# Side-chain swaps in a minibinder against a nucleotidyltransferase

Target nucleotidyltransferase, possibly a single domain: MTEESRWILRFKNFEKSYMFFKKIVDREDFSNIEIAALIKSFEFTYEIAWKTVKDYLEEQGLPIKFPREAIKEGFRTEIIRDGQTWMQMLEKINELAHTYSEEIADDSVDLIKNKFYPAITQVYQYFKDRCE

Starting binder, 85 residues: SIEKYLKLLEKIDELIDIGEDMDDDDDDVDEEAVDARLVEASALLEPPSDEEDDPEERRIKELLQELLSIAIEALKAAKEEREES

Computed backbone of the complex, before any changes:
Amino acid sequence: MTEESRWILRFKNFEKSYMFFKKIVDREDFSNIEIAALIKSFEFTYEIAWKTVKDYLEEQGLPIKFPREAIKEGFRTEIIRDGQTWMQMLEKINELAHTYSEEIADDSVDLIKNKFYPAITQVYQYFKDRCE
Amino acid sequence: SIEKYLKLLEKIDELIDIGEDMDDDDDDVDEEAVDARLVEASALLEPPSDEEDDPEERRIKELLQELLSIAIEALKAAKEEREES
């Protein structure tokens, strides 16, 4: 018998990444290196978060392999309350991976702090409440 | 200078990419290569010499090392999970 579900093990890493992400989001001044750290922590936290959604849904019998599916099914099952922002996160990460520049990174700071962080926080709290 | 911190950022990127490959490539992951990357990343966490005199540069380095540590732990956990399946 397994002692813990796979999504719970992944959530422990999501929580560590989320707490670091939150710490960077709360900063007021951003040098170019701190902007890079904000973006990398966002990307990493987003990746673990959607995979936590995937693992949770797979335990419920819904096989999911790709992030767009995880977002769609997460929204349908009310794990993700803001599906539009989650799709925007997917699009922004793809943009950063393919067309990175300091100008795009600078323009992303407000979006990450003011839209993406609250959307990730809602999902973090969803799993935190269930991991108890 | 900022250039030494770029190496930390590059290693963080590398571990993120490996983690994505592990989830996307069911059985094609080269676990010996992953182990080598984890050893390289862990070496960047060792305490620096006393050459960081600027408090802001020290703070930036500590932030990046903390993120790198989180990425290392997440990749180790994912690797252990795959080995148990």

The site is mostly helical. The target's Phe20, Ile24, Ile33, Ala37 and Phe44 supply nonpolar surface, among basic residues such as Arg6, Arg10, Lys16, Lys23, Lys40 and Lys51 and the acidic Glu43 and Glu47. The binder meets it mainly with helices 1 and 3.

Every structure and binding effect described here is computed, not measured. Each variant is built on the incumbent, the best design up to that point, and compared with it.

## p.Leu67Gly

Predicted affinity annotation (p.Leu67Gly): a steep decline from the incumbent. Binder Leu67, in helix 3, rests against target Phe20, Lys40 and Ser41. With glycine there, no reliable binding arrangement emerges. Glycine removes the side chain and tends to destabilize helices, and either could account for the loss. Leucine stays.

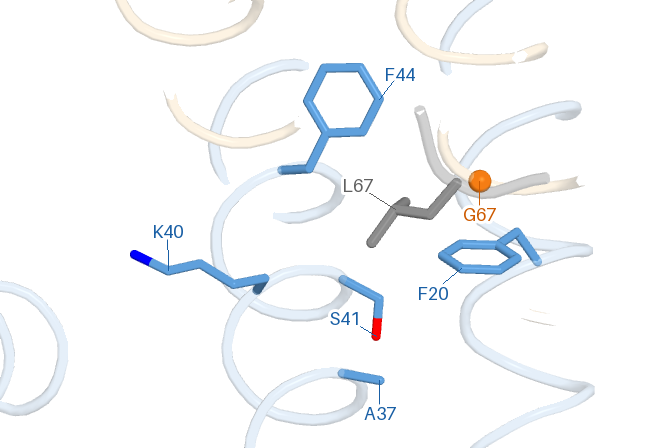
The p.Leu67Gly swap, old side chain in gray and new residue in orange, with target Phe20, Ala37, Lys40, Ser41 and Phe44 in blue. Dashes in these pictures mark polar contacts in a single prediction; a bond that most other predictions lack is treated as absent in the text.

## p.Ile2Asn + p.Ile70Ala

Variant p.Ile2Asn + p.Ile70Ala, modelled against the target: a large loss in affinity. Binder Ile2, in helix 1, only grazes target Ile33, whereas Ile70 in helix 3 lies against target Lys16, Ser17, Phe20 and Phe44. The variant cannot be placed with certainty. Shortening the well-embedded Ile70 is the likelier cause, though the paired swaps leave that open. Neither is kept.

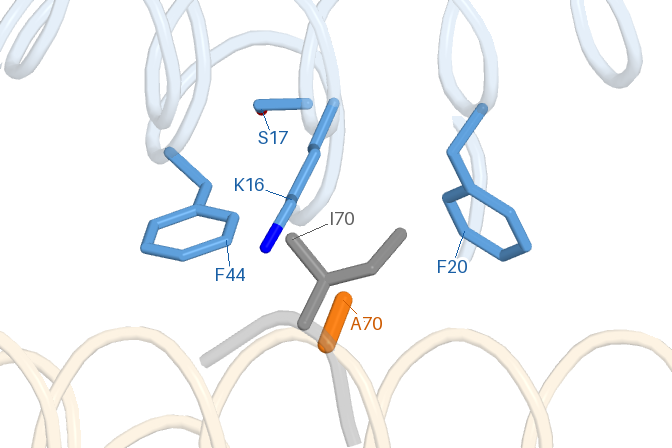
The p.Ile70Ala swap with target Lys16, Ser17, Phe20 and Phe44.

## p.Glu73Val

For binding to the target, p.Glu73Val is predicted to be detrimental. Binder Glu73, in helix 3, forms a salt bridge with target Lys16, and the valine variant has no dependable docked structure. Valine cannot pair with a charge and suits a helix less well, so both effects may contribute. Glutamate stays.

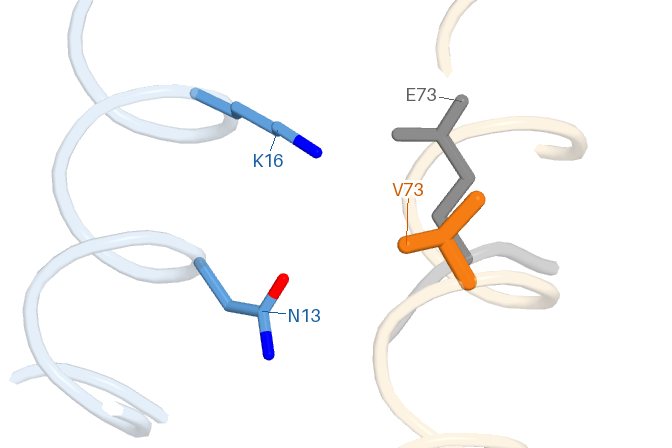
The p.Glu73Val swap with target Asn13 and Lys16.

## p.Asp26Thr

Predicted affinity annotation (p.Asp26Thr): no real departure from the incumbent. Binder position 26 lies in a loop, and neither residue keeps a lasting hold on the target. Elsewhere, binder Leu9 moves from target Ala36 to Lys40, and binder Leu67 gains target Phe44 as Ala74 loses it. These shifts appear to cost and yield little. The swap is dropped.

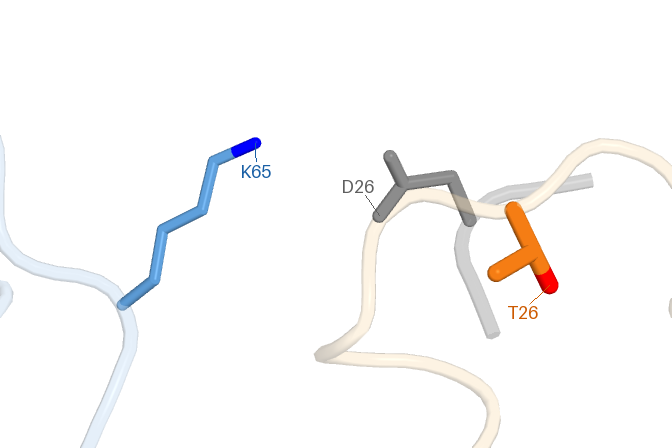
The p.Asp26Thr swap with target Lys65.

## p.Leu63Phe + p.Glu73Tyr

Variant p.Leu63Phe + p.Glu73Tyr, modelled against the target: a loss in affinity. In the binder's helix 3, Leu63 fits against target Phe20, Ile24 and Arg27, and Glu73 pairs with target Lys16. With both made aromatic, the docking becomes uncertain. Phenylalanine may crowd its niche, but tyrosine gives up the same charge that valine did, so position 63 need not be responsible. The incumbent stands.

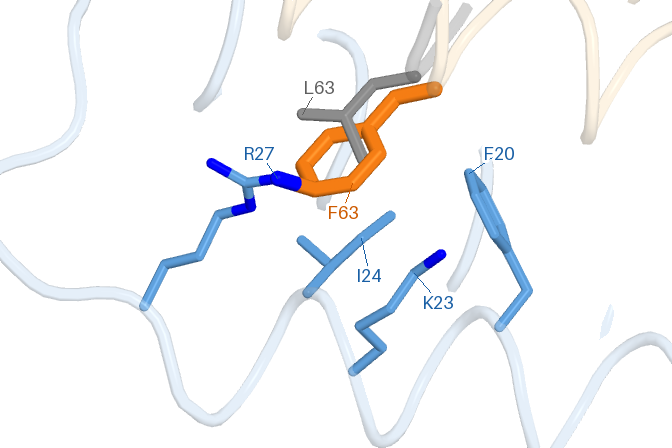
The p.Leu63Phe swap with target Phe20, Lys23, Ile24 and Arg27.

## p.Glu20Arg

For binding to the target, p.Glu20Arg is predicted to be beneficial. Binder Glu20, in helix 1, presses against target Glu47, bringing negative charges together. Arginine keeps the contact and forms a salt bridge. Turning repulsion into attraction plausibly explains the gain, even though binder Asp23 loses its bridge to target Arg10. This variant becomes the incumbent.

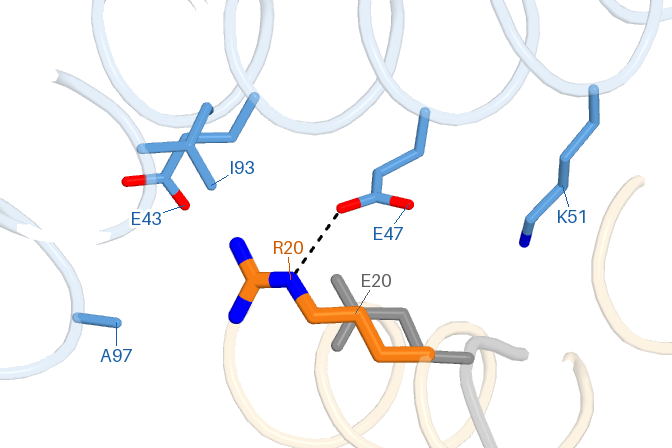
The p.Glu20Arg swap with target Glu43, Glu47, Lys51, Ile93 and Ala97.

## p.Ile2Lys + p.Leu64Phe

Predicted affinity annotation (p.Ile2Lys + p.Leu64Phe): essentially level with the incumbent. Binder Ile2 now leans on target Ile33, a contact that lysine gives up. In helix 3, binder Leu64 touches target Ala37, and the larger phenylalanine also reaches Ile33 and Ala36. Binder Leu63 picks up target Ile24. The changes may cancel, or each may matter little. Neither swap is carried forward.

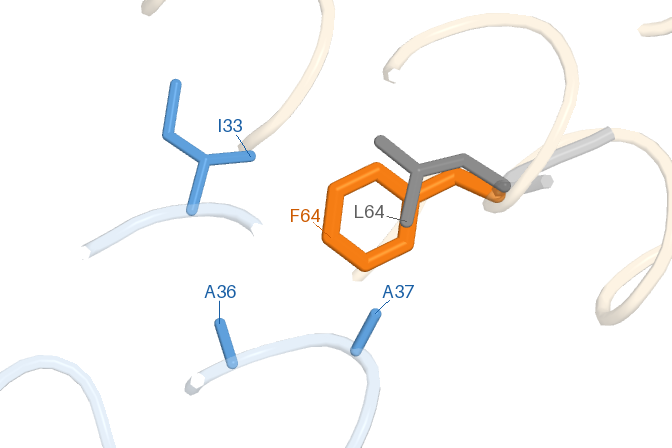
The p.Leu64Phe swap with target Ile33, Ala36 and Ala37.

## p.Ile16Met + p.Glu81His

Variant p.Ile16Met + p.Glu81His, modelled against the target: a gain in affinity. Binder Ile16, in helix 1, contacts target Phe44, and the longer, flexible methionine extends to Glu43 as well. Binder Glu81, in helix 3, bridges to target Arg6 and Arg10 but sits near the target's acidic Asp55. Histidine sheds the bridges and the repulsion, staying against Arg6 and hydrogen-bonding to it.

Elsewhere, binder Leu9 leaves target Ala36 and binder Ala74 leaves target Phe44. Wider packing or relieved repulsion could explain the gain, and both swaps enter the incumbent.

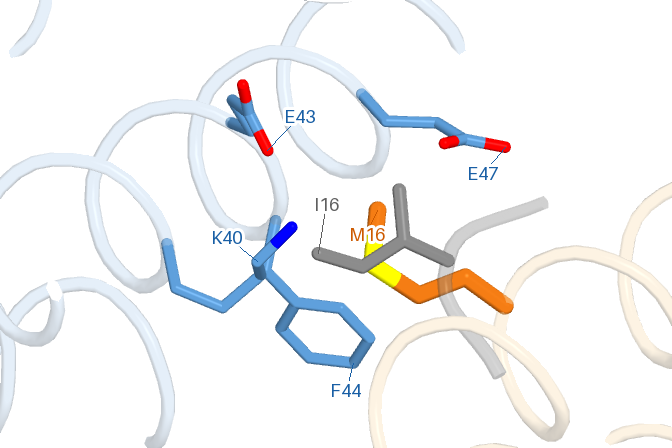
The p.Ile16Met swap with target Lys40, Glu43, Phe44 and Glu47.

## p.Ala77Asp

For binding to the target, p.Ala77Asp is predicted to be beneficial. Binder Ala77, in helix 3, just brushes target Asn13. Aspartate hydrogen-bonds to that amide and lies against target Leu9, probably making use of a partner that alanine cannot engage. Binder His81 gains target Leu9 but loses its hydrogen bond to Arg6. Binder Glu73 loses its bridge to target Lys16, so that bridge seems dispensable here. Asp77 is carried forward.

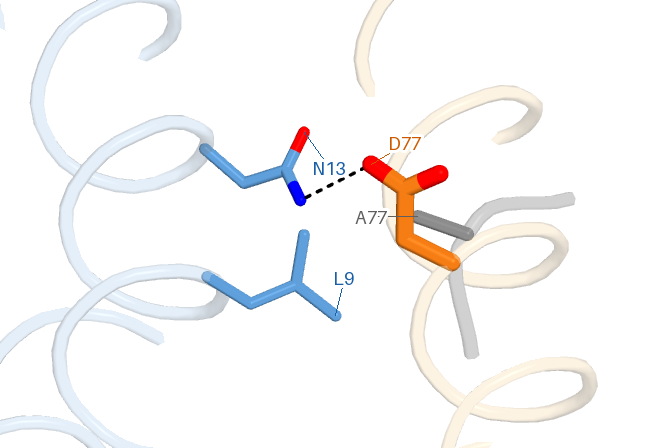
The p.Ala77Asp swap with target Leu9 and Asn13.

## p.Asp13Ile + p.Leu67Gly

Predicted affinity annotation (p.Asp13Ile + p.Leu67Gly): a steep decline from the incumbent. Binder Asp13, in helix 1, bridges to target Lys40 while lying near the similarly charged Glu43. Isoleucine replaces those charge interactions with packing against Lys40 and Phe44. Binder Gly67 retains only a faint touch on target Phe20.

The binder shifts position. Its Leu9 and Ile12 leave target Lys40 and its Met16 leaves target Glu43, while its Arg59 and Glu66 settle against target Arg27 and Lys23, respectively. Gly67 alone was already very costly in prediction, so little can be concluded about Ile13. Both swaps are dropped.

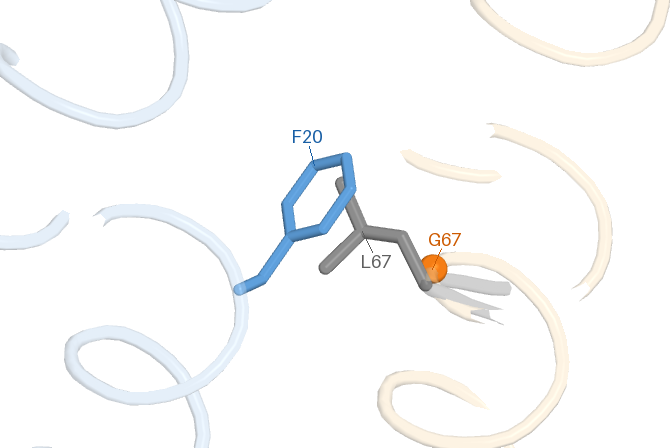
The p.Leu67Gly swap with target Phe20, the old binder laid onto the new pose.

## p.Gly19Ala + p.Arg59Met

Variant p.Gly19Ala + p.Arg59Met, modelled against the target: a loss in affinity. Binder Gly19, in helix 1, skims target Lys51, while alanine makes no persistent contact. Binder Arg59, in helix 3, bridges to target Glu34 despite the nearby positive charge of Arg27. Methionine lies against Arg27 but forfeits the bridge, and binder Ile70 gains target Phe44. The missing bridge or the added methyl group at position 19 could be responsible. The incumbent stands.

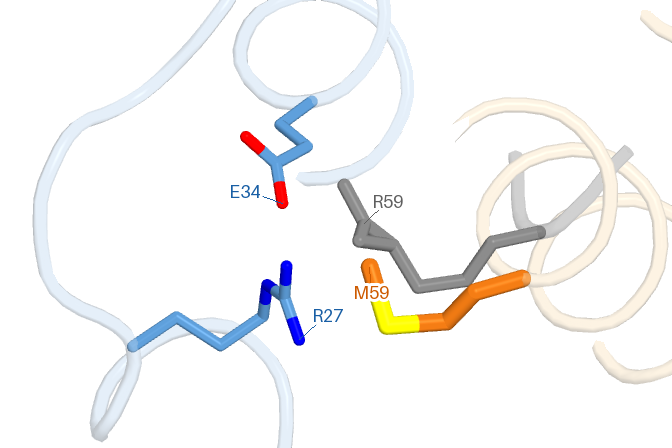
The p.Arg59Met swap with target Arg27 and Glu34.

## p.Leu67Val

For binding to the target, p.Leu67Val is predicted to be strongly detrimental. Valine at binder position 67 still meets target Phe20 but no longer reaches Lys40 or Ser41, and a new contact from binder Ile70 to target Phe44 does not compensate. Nonpolar character alone seems insufficient. Both valine and glycine lack leucine's reach, and both favor helices less. Leu67 remains.

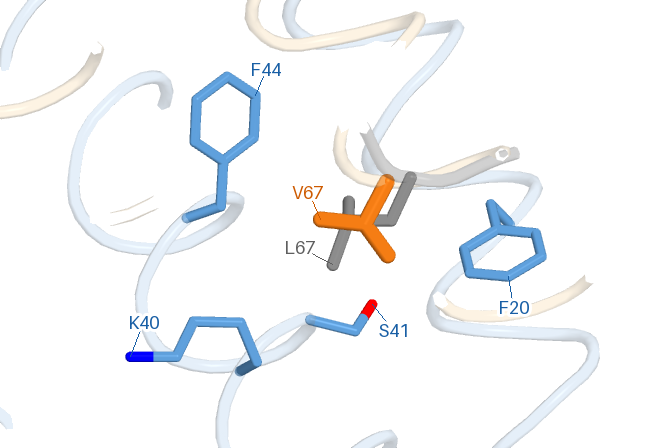
The p.Leu67Val swap with target Phe20, Lys40, Ser41 and Phe44.

## p.Ala71Met + p.His81Arg

Predicted affinity annotation (p.Ala71Met + p.His81Arg): an improvement over the incumbent. Binder Ala71, in helix 3, already touches target Phe44, and methionine offers that ring more nonpolar surface. At binder position 81, histidine's contacts with target Arg6 and Leu9 become arginine's with Leu9 and Arg10, despite the adjacent positive charges.

Elsewhere, binder Gly19 gains a backbone hydrogen bond to target Lys51, and binder Met16 and Glu73 settle against target Lys40 and Lys16, respectively. Binder Leu9 leaves target Lys40, and binder Arg20 no longer rests on target Glu47. Fuller coverage of Phe44 is a plausible explanation, but neither swap is tested alone. Both are kept.

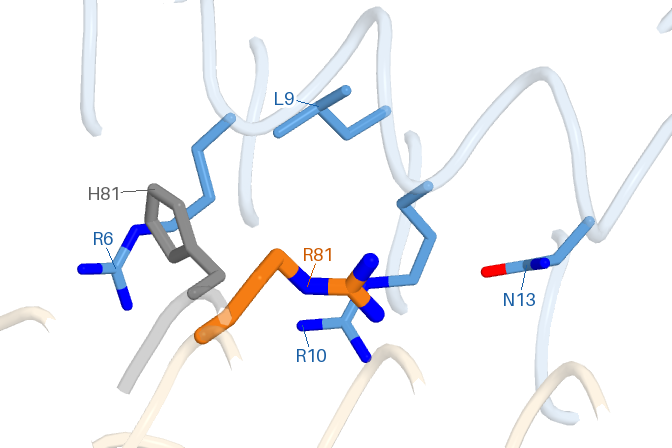
The p.His81Arg swap with target Arg6, Leu9, Arg10 and Asn13.

## p.Leu67Gly

Variant p.Leu67Gly, modelled against the target in this newer background: a large loss in affinity. The binder's glycine again abandons target Lys40 and Ser41 and scarcely meets Phe20. Binder Asp13 moves against target Lys40 and binder Glu56 bridges to target Arg27, while the hydrogen bond from binder Gly19 to target Lys51 disappears. The accumulated swaps apparently cannot stand in for Leu67, which stays.

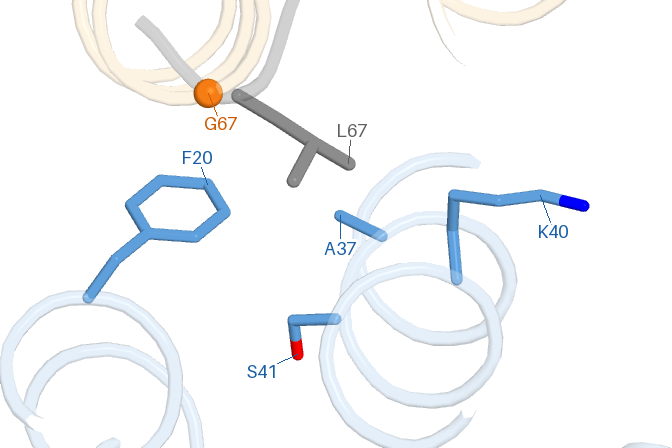
The p.Leu67Gly swap with target Phe20, Ala37, Lys40 and Ser41.

## p.Ile2Asn

For binding to the target, p.Ile2Asn is predicted to be roughly neutral. Binder Ile2 touches target Ile33 and the polar asparagine does not, suggesting that this contact contributes little. That points to p.Ile70Ala as the costly half of the earlier pair, although the background has since changed. The incumbent is retained.

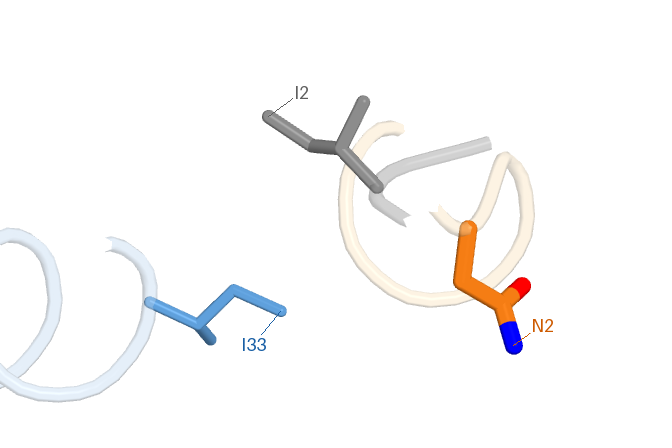
The p.Ile2Asn swap with target Ile33.

## p.Tyr5Ser + p.Val34Ala

Predicted affinity annotation (p.Tyr5Ser + p.Val34Ala): no appreciable departure from the incumbent. Binder Tyr5, in helix 1, lies against target Ile33, which the small serine hardly reaches. Binder position 34, in helix 2, has no regular target partner before or after. Binder Leu67 loses target Lys40 and binder Arg81 loses target Leu9, seemingly at little cost. The start of helix 1 again looks tolerant. Neither swap is kept.

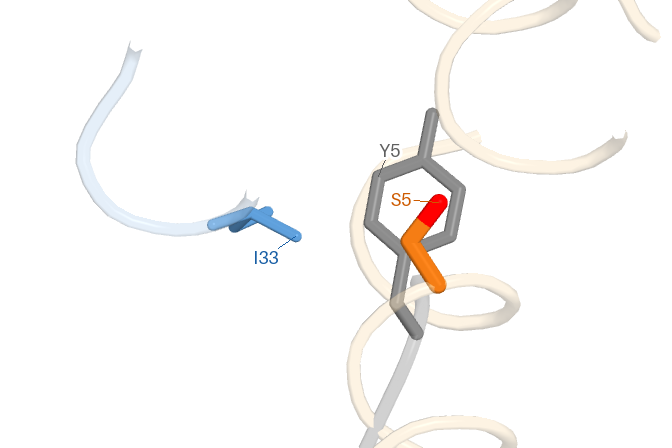
The p.Tyr5Ser swap with target Ile33.

## p.Ile70Val + p.Met71Leu

Variant p.Ile70Val + p.Met71Leu, modelled against the target: a loss in affinity. Binder Ile70 spans target Lys16, Ser17 and Phe20, but valine, one carbon smaller, keeps only Ser17. Binder Leu71 meets target Phe44, as methionine does. Binder Arg20 regains its packing with target Glu47, while binder Met16 and Gly19 lose target Lys40 and Lys51, respectively. Reduced packing at position 70 would agree with the alanine variant, though Leu71 may contribute. Both swaps are dropped.

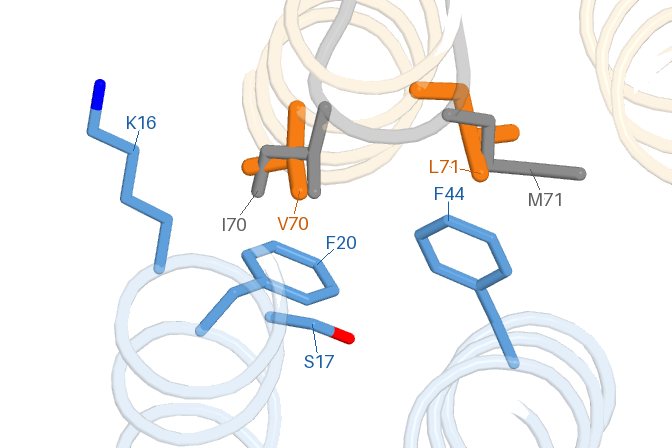
The p.Ile70Val + p.Met71Leu swaps with target Lys16, Ser17, Phe20 and Phe44.

## The resulting design

Best design overall: SIEKYLKLLEKIDELMDIGRDMDDDDDDVDEEAVDARLVEASALLEPPSDEEDDPEERRIKELLQELLSIMIEALKDAKERREES

Relative to the start, it carries p.Ile16Met + p.Glu20Arg + p.Ala71Met + p.Ala77Asp + p.Glu81Arg. It is predicted to bind far better, and its interface is modelled with confidence.

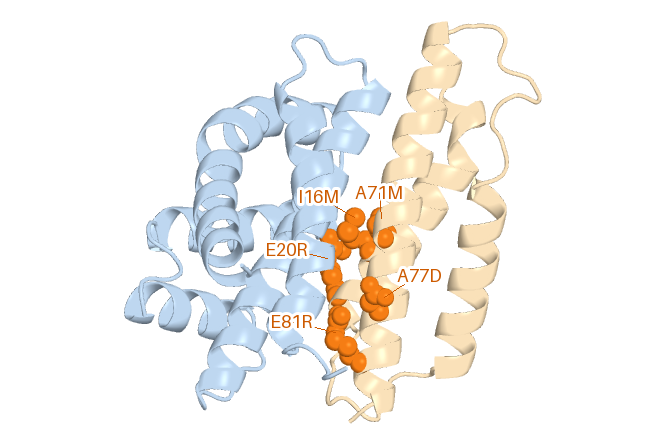
The whole final complex, target in pale blue and binder in pale orange, with side chains that differ from the start as orange spheres.

## What this target wants from a binder

The predictions favor a well-filled nonpolar surface along the binder's helix 3. Leu67, against target Phe20, Lys40 and Ser41, has the clearest support. Ile70 beside it also appears to need its full size, though it is only changed in paired swaps. Methionines at binder positions 16 and 71 cover target Phe44, each arriving in a favorable pair.

Around that core, the predictions favor complementary polar groups: binder Asp77 for target Asn13, and Glu73 over valine near target Lys16. Arginine is preferred to glutamate at binder position 20, near target Glu47. Their salt bridge is not among the final contacts, so removing the repulsion may be what counts. Binder position 81 shows no simple charge preference, and positions 2, 5, 26 and 34 appear tolerant of the swaps tried.

The changes to avoid, according to the predictions, are shrinking binder Leu67 or Ile70, replacing Glu73 with a hydrophobic residue, and placing an acid against target Glu47.